Minibinder swaps against a Chitinibacteraceae gamma-glutamylcyclotransferase family protein

Target sequence: MSELVFVYGTLKQGCSNHHWMDKAPCLGSASTVAHYALYTIQYPFLYDGQALYPVEGEVYRVSMAGLHKLDILEAHPDDYCRRQIPVRLSDGAVVQAWTYFHPQPTGVLLERGVFEEVRR

Starting binder, 89 residues: MFSTEEERQRRIRDLLARLAVLDRQLAPYQAQLAEYMIRLPVAAEEGRGALKRLYAKRRQILAQMEPIDIRAAKLDRQLRAAREGRYIP

Predicted starting complex, target first:
């Protein structure tokens, strides 16, 4: 069995935690259909209490073991909660993908739904 | 907007110097986060008790970093604007 996961932070290609994806197939870039808020410190926090912008990221096909491994990284259910949300792939297709949300985000609210890990 | 290129370059140098101070303040916390990442898979094998203790430590580290990170983010925004030729207070 496999699941779709939408990643918007340090799990993205070229980001520091990408290796946690274990070479899972990437379906490409995507944006959330609904609007959310993205906060960042060392890690981004996706927050659904403010509907500001769509959030940009990537969709991966993971095994159930792969999803469990991501739950450990994301501290689910202790810190992050995941649920399936609609995301739009670059070809326009809408899929349901597991996405990690944080109920009490910390850090700086981003002006756009795009997380960039390297600043300087 | 900047009136001269010299004014823009002076702003950029000032912002970088202030960011360097904040980066030095963050460095010991970033080392603790790196240790957390190393411990994470080991703690998962040890069990939920070990994971919960490690998650709590991460929350503490992030809380201590937050005020520093907020100040740095403001300076980063100002720096990006200055590099693009825009001034933001």
């Amino acid at each position: 069995m496999s699941e779709l996961v939408f990643v918007y932070g340090t799990l993205k290609q070229g980001c520091s935690n990408h290796h946690w994806m274990d070479k899972a197939p990437c379906l490409g870039s995507a944006s959330t259909v609904a609007h959310y808020a993205l906060y960042t410190i060392q890690y981004p926090f996706l927050y659904d209490g403010q509907a500001l912008y769509p959030v940009e990221g990537e969709v991966y096909r993971v095994s159930m073991a792969g999803l469990h491994k991501l739950d450990i990284l994301e501290a689910h259910p202790d810190d992050y909660c995941r649920r399936q949300i609609p995301v739009r792939l670059s070809d326009g297709a809408v899929v349901q993908a597991w996405t990690y949300f944080h109920p009490q985000p910390t850090g700086v609210l981003l002006e756009r739904g795009v997380f960039e890990e390297v600043r300087r | 907007m900047f009136s001269t290129e010299e004014e823009r370059q002076r702003r950029i140098r000032d912002l970088l110097a202030r960011l360097a101070v904040l980066d030095r303040q963050l460095a010991p916390y970033q080392a603790q986060l790196a240790e957390y990442m190393i411990r994470l898979p080991v703690a998962a094998e040890e069990g939920r008790g070990a994971l919960k203790r490690l998650y709590a430590k991460r929350r503490q580290i992030l809380a201590q970093m937050e005020p520093i990170d907020i100040r740095a983010a403001k300076l980063d925004r100002q720096l990006r604007a200055a590099r693009e030729g825009r001034y933001i207070p």

Two binder helices lay across the site. The first covered a hydrophobic patch on the target (W20, I72, L73) and reached its Q42 and R120. The second ran from the target's acidic D78 and D79, past I41, Q42 and Y43, to the loop containing G107 and V108. All structures and binding effects here are computational estimates that experiments would have to confirm. Each round was compared with the parent, the best design up to that point.

In round 1, L19W+Y55V+R77E gave far lower predicted affinity, and no reliable pose emerged. Binder Y55 had hydrogen-bonded to the target's I72 backbone and rested against A75 and D78, a reach valine lacks. R77E also put an acid where a salt bridge to target E111 had been, and L19W added bulk beside target R120.

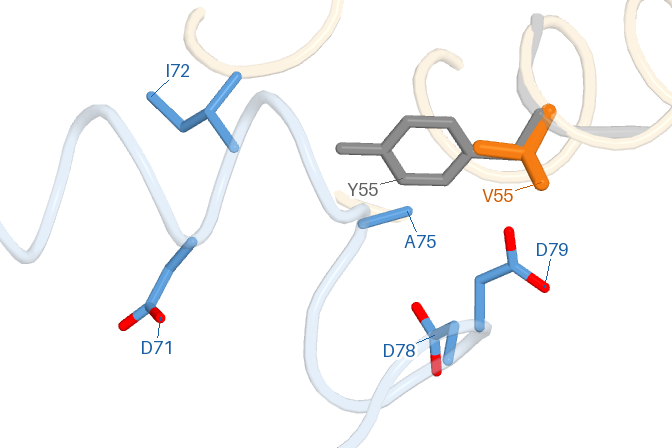
Y55V near target I72, A75 and D78, with the old side chain gray, the new one orange and target residues blue. In every panel, a dashed line is a polar contact in that particular model; the discussion ignores those that don't recur across predictions.

Round 2, L40Q+R58L+E66P, underperformed badly in silico, leaving the binding mode uncertain. Binder L40 had covered target W20, I72 and L73, which probably suit glutamine poorly. R58L removed the charge that paired with target D79, and proline at 66 could both distort the helix and forfeit a hydrogen bond to the target's G107 backbone.

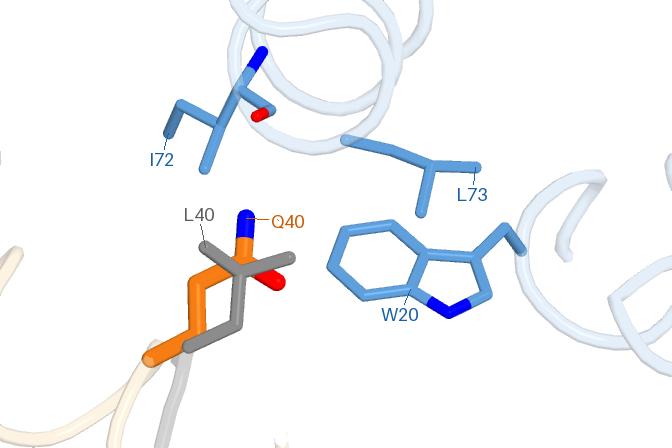
L40Q overlaid on the parent's pose, with target W20, I72 and L73.

M37E+R58A, in round 3, was expected to reduce affinity sharply and could not be placed with confidence. Binder M37 had lain against target W20 and L73, where burying a carboxylate would be costly. Alanine at 58 could not replace arginine's contacts with target Y43 and D79.

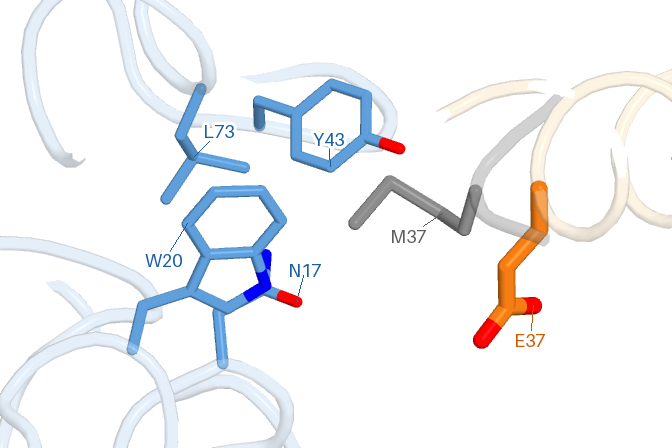
M37E overlaid on the parent's pose, with target W20, Y43 and L73.

Round 4 tried D23N+L62T, and predicted affinity was essentially unchanged. Binder N23 hydrogen-bonded to target R120 in place of the salt bridge. T62 only grazed target Y43, whereas leucine had contacted it and Q42, and binder R58 also left Y43. These thinner contacts seemed tolerable, but the parent was kept.

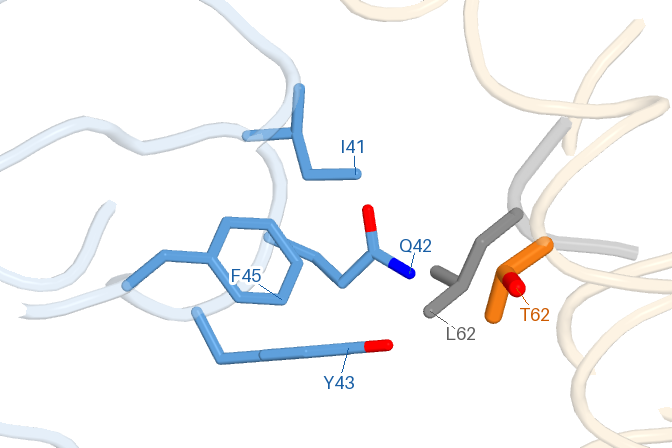
L62T beside target Q42 and Y43.

With R58T+L62W+I70V in round 5, predicted affinity was lower. The binder shifted: W62 left target Q42 and Y43 for L73, A75 and the I72 backbone, T58 met I72 instead of D79, and V70 moved from V108 to I41. Binder L40 lost target W20 and L73, so the new contacts apparently came at the expense of the hydrophobic patch.

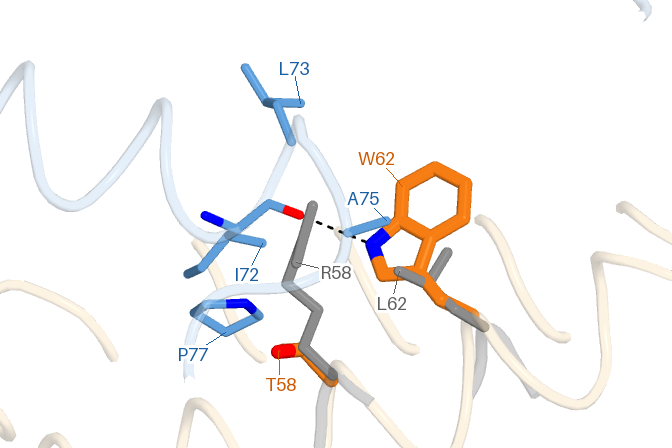
L62W and R58T near target I72, L73 and A75, with the parent overlaid on the new pose.

Round 6, M37F+L54A, outperformed the parent in silico and replaced it. Binder F37 kept methionine's contact with target L73 and exchanged W20 for Y43. Binder P41 now met W20, while R58 came off Y43. Position 54 had no steady target contact before or after, making the aromatic ring the likelier cause, though it was not tested alone.

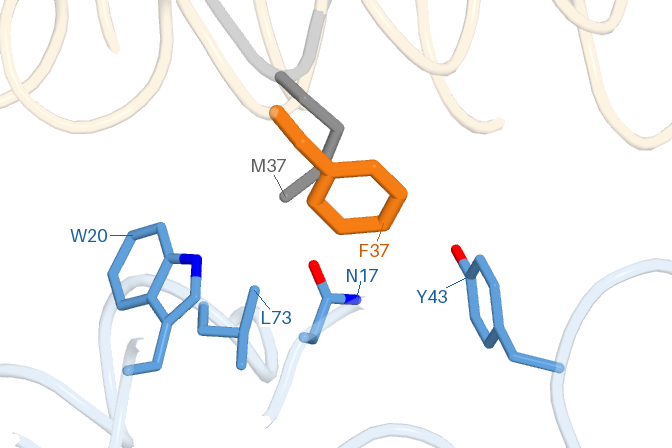
M37F among target N17, W20, Y43 and L73.

In round 7, L40H+L62G was expected to reduce affinity. The binder adopted a different pose in which neither new residue held the target. The leucines had covered target W20, I72 and L73 (from 40) and I41, Q42 and Y43 (from 62). A polar ring and a missing side chain plausibly loosened both helices at once.

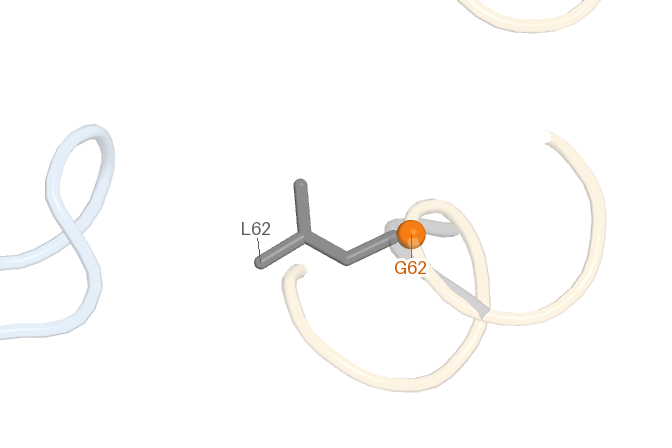
L62G with the parent overlaid on the new pose and no target residue near enough to draw.

Predicted affinity fell steeply for L19E+L40F+Y55V in round 8, with no dependable complex. Glutamate might have suited target R120, but valine again removed the tyrosine's hydrogen bond to the target's I72 backbone. Phenylalanine kept binder position 40 hydrophobic, yet may have been too large for the leucine's space.

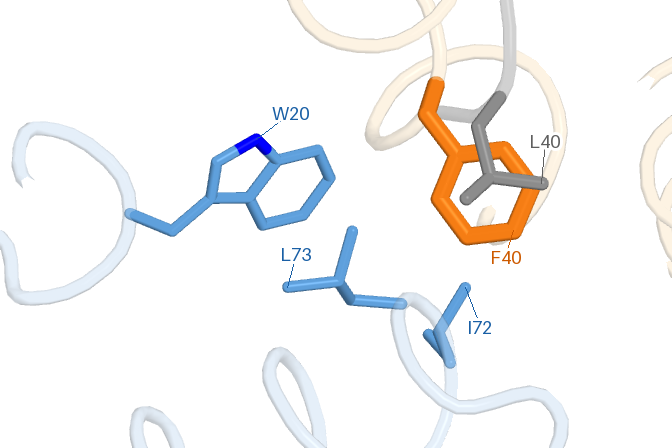
L40F beside target W20, I72 and L73.

Round 9, P41L+R48N+R58M, fell far below the parent in silico, and its pose was unresolved. Binder R48 and R58 had formed salt bridges with target D78 and D79, which neutral side chains cannot do. Replacing P41 may also have altered the helix where it met target W20.

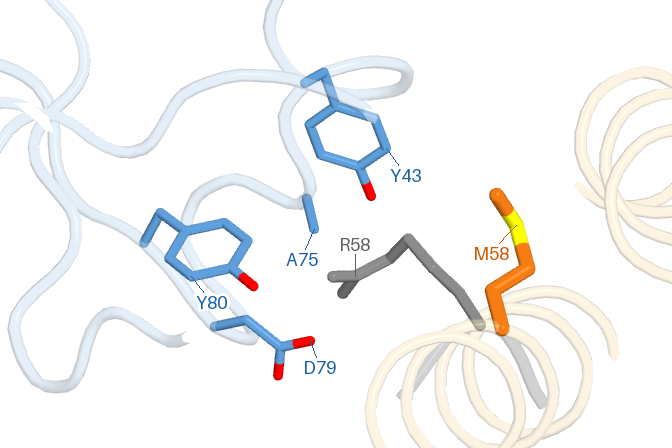
R58M overlaid on the parent's pose, with target Y43, D79 and Y80.

For F37I+L51F+E66M in round 10, predicted affinity was much lower and no trustworthy pose was found. Isoleucine lacked the ring that had spanned target Y43 and L73, and methionine could not reproduce glutamate's hydrogen bond to the target's G107 backbone. Binder L51 had only brushed target I72, so a larger residue there had an unclear role.

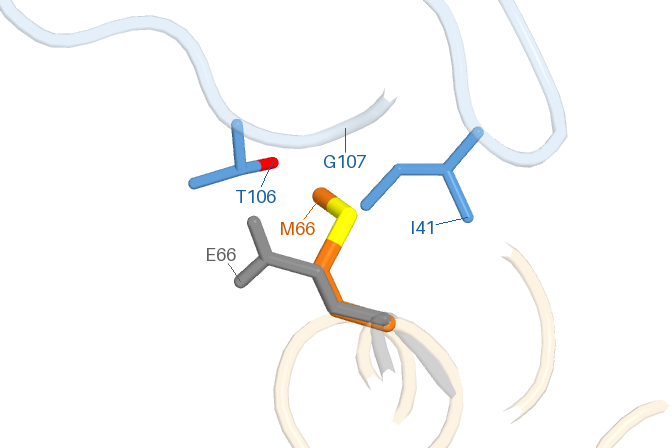
E66M overlaid on the parent's pose, with target I41, T106 and G107.

Round 11, D23M+R59K+E66Q, underperformed in silico. Binder K59 preserved the salt bridge to target D79, but M23 lost target R120. Q66 kept only target I41, giving up T106 and the G107 backbone bond, which suggests that an amide was a poor substitute for the carboxylate.

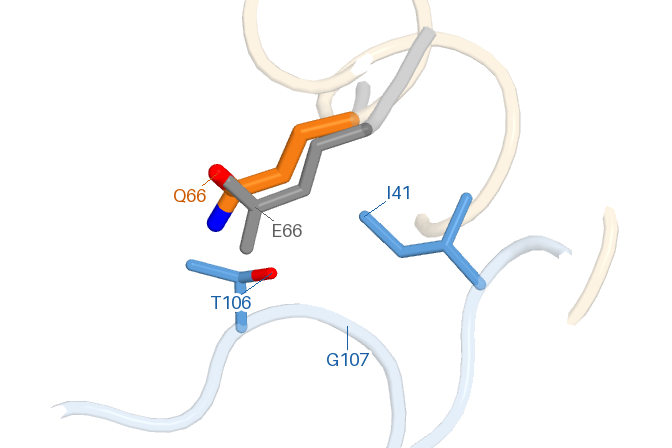
E66Q beside target I41, T106 and G107.

D23E+Q30H was expected to reduce affinity in round 12. Binder E23 still formed a salt bridge with target R120 and now lay against it too, while H30 hydrogen-bonded to target Q42 as glutamine had. The contacts did not explain the decline.

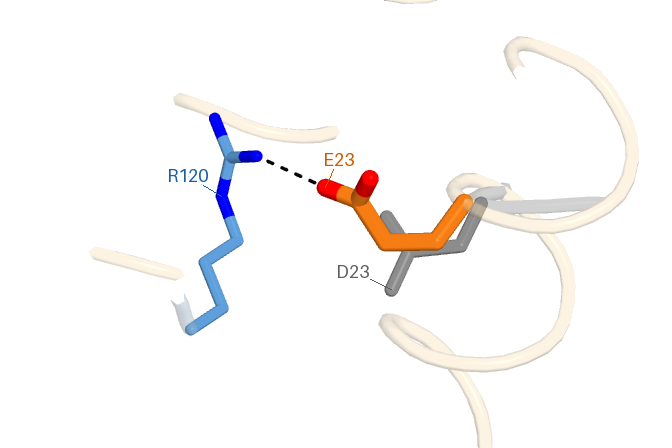
D23E beside target R120.

Round 13, F2L+S3T+D69F, performed on a par with the parent in silico and was not carried forward. Binder positions 2 and 3 stayed clear of the target. F69 rested on target I41 and Q42, perhaps making up for aspartate's lost hydrogen bond to Q42.

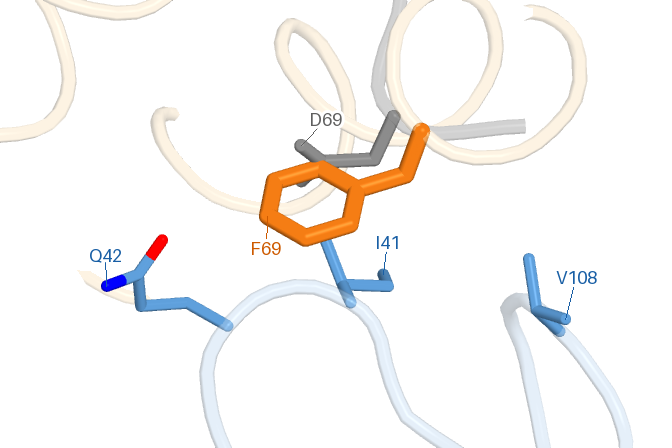
D69F beside target I41, Q42 and V108.

In round 14, L19I+R58W+L62E had far lower predicted affinity and no credible placement. The change at 19, beside target R120, was conservative. Tryptophan, however, removed a charge partner for target D79, and glutamate put a charge where leucine had met target I41, Q42 and Y43.

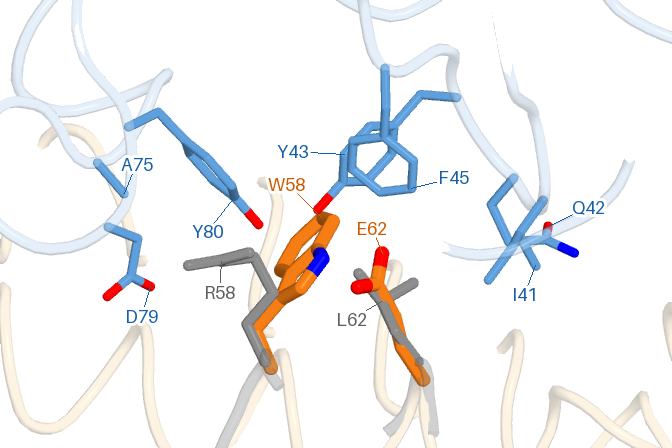
R58W and L62E overlaid on the parent's pose, with target I41, Q42, Y43 and D79.

L19V+Q30W+R77Y underperformed in round 15's prediction. Binder V19 scarcely reached target R120, and W30 lay against that arginine instead of hydrogen-bonding to Q42. Y77, whose predecessor had no steady contact in this parent, bonded to target E111, and the binder gained target E116 and V118. These additions apparently did not offset binder L33, F37 and L40 losing target Q42, Y43 and L73, respectively.

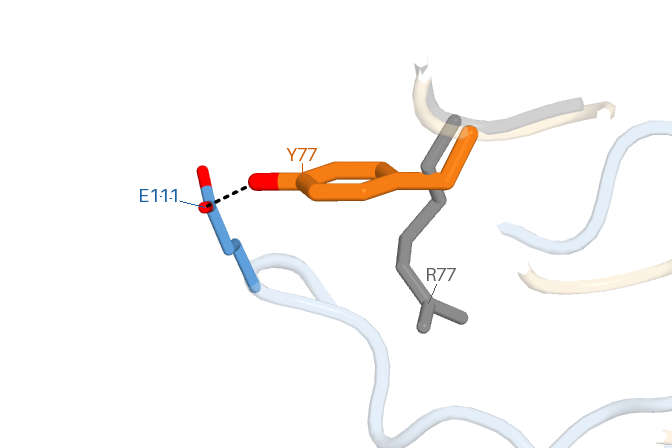
R77Y beside target E111, with the parent overlaid on the new pose.

Round 16, L16Q+Q25E+Y55R, was expected to enhance affinity and became the parent. Binder R55 retained tyrosine's contacts with target A75 and the I72 backbone, and formed a salt bridge with D78 as binder R48 lost its own. Binder D69 left target I41 and gained a bond to the Q42 backbone. Positions 16 and 25 made no steady target contact, though indirect effects were possible.

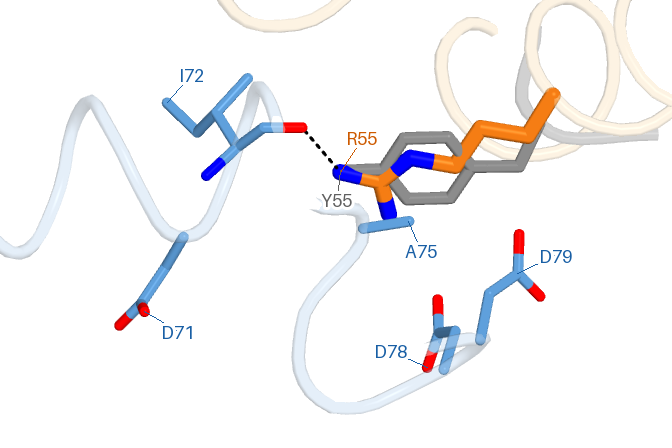
Y55R among target I72, A75, D78 and D79.

With R55Y+M65L+A72M in round 17, predicted affinity was higher, and the swaps were kept. The restored Y55 held the target's I72 backbone and lay against A75 and D78. Binder L65 contacted target Q42 as methionine had, and position 72 stayed off the interface. Binder Q30 settled against Q42, while E66 lost a hydrogen bond to target T106. These small changes did not clearly explain the gain or establish tyrosine as better than arginine.

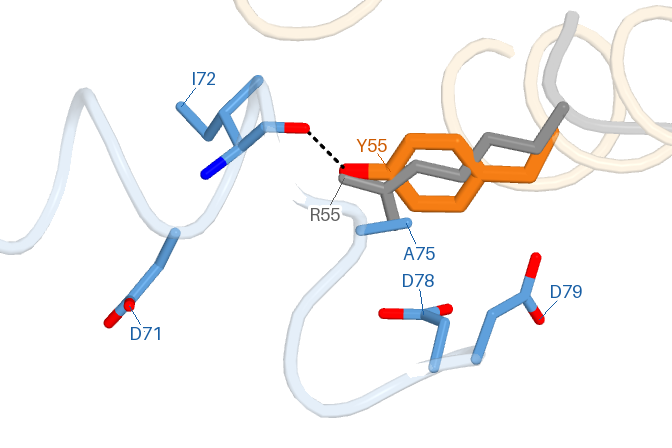
R55Y among target I72, A75, D78 and D79.

The round 17 design was the best overall, with a confidently modelled interface and far higher predicted affinity than the start. It carried L16Q+Q25E+M37F+L54A+M65L+A72M.

Final binder: MFSTEEERQRRIRDLQARLAVLDRELAPYQAQLAEYFIRLPVAAEEGRGALKRAYAKRRQILAQLEPIDIRMAKLDRQLRAAREGRYIP

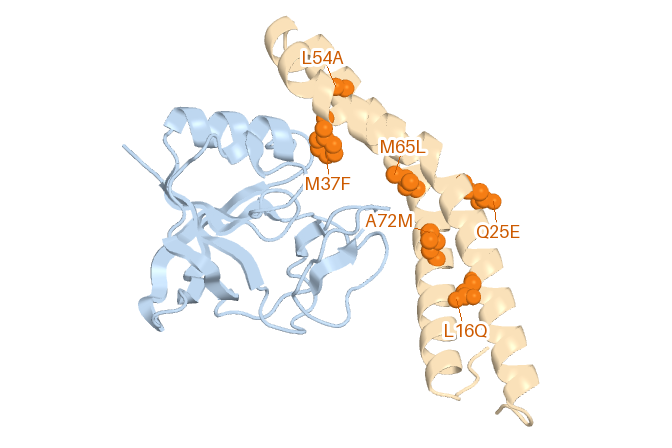
The final complex, with the target pale blue, the binder pale orange and side chains that differ from the start as orange spheres.

Because every round combined swaps, preferences at single positions remain inferences. The predictions favored hydrophobic cover for target W20, Y43, I72 and L73, supplied by phenylalanine at binder position 37 and leucine at 40, with P41 beside W20. Position 55 suited a long side chain able to hydrogen-bond to the target's I72 backbone, either tyrosine or arginine. Binder arginines at 48, 58 and 59 matched target D78 and D79, and glutamate at 66 engaged the target's G107 backbone. Binder Q30, L33, L62, L65 and D69 surrounded the target's I41–Y43 stretch, and D23 paired with target R120. Threonine at 62 with asparagine at 23 was tolerated, as was phenylalanine at 69.

The predictions disfavored designs with glutamate or isoleucine at 37, polar or bulkier residues at 40, valine at 55, neutral residues at 58 or 66, or glycine, tryptophan or glutamate at 62. They also argued against gaining peripheral contacts at the cost of the central hydrophobic ones.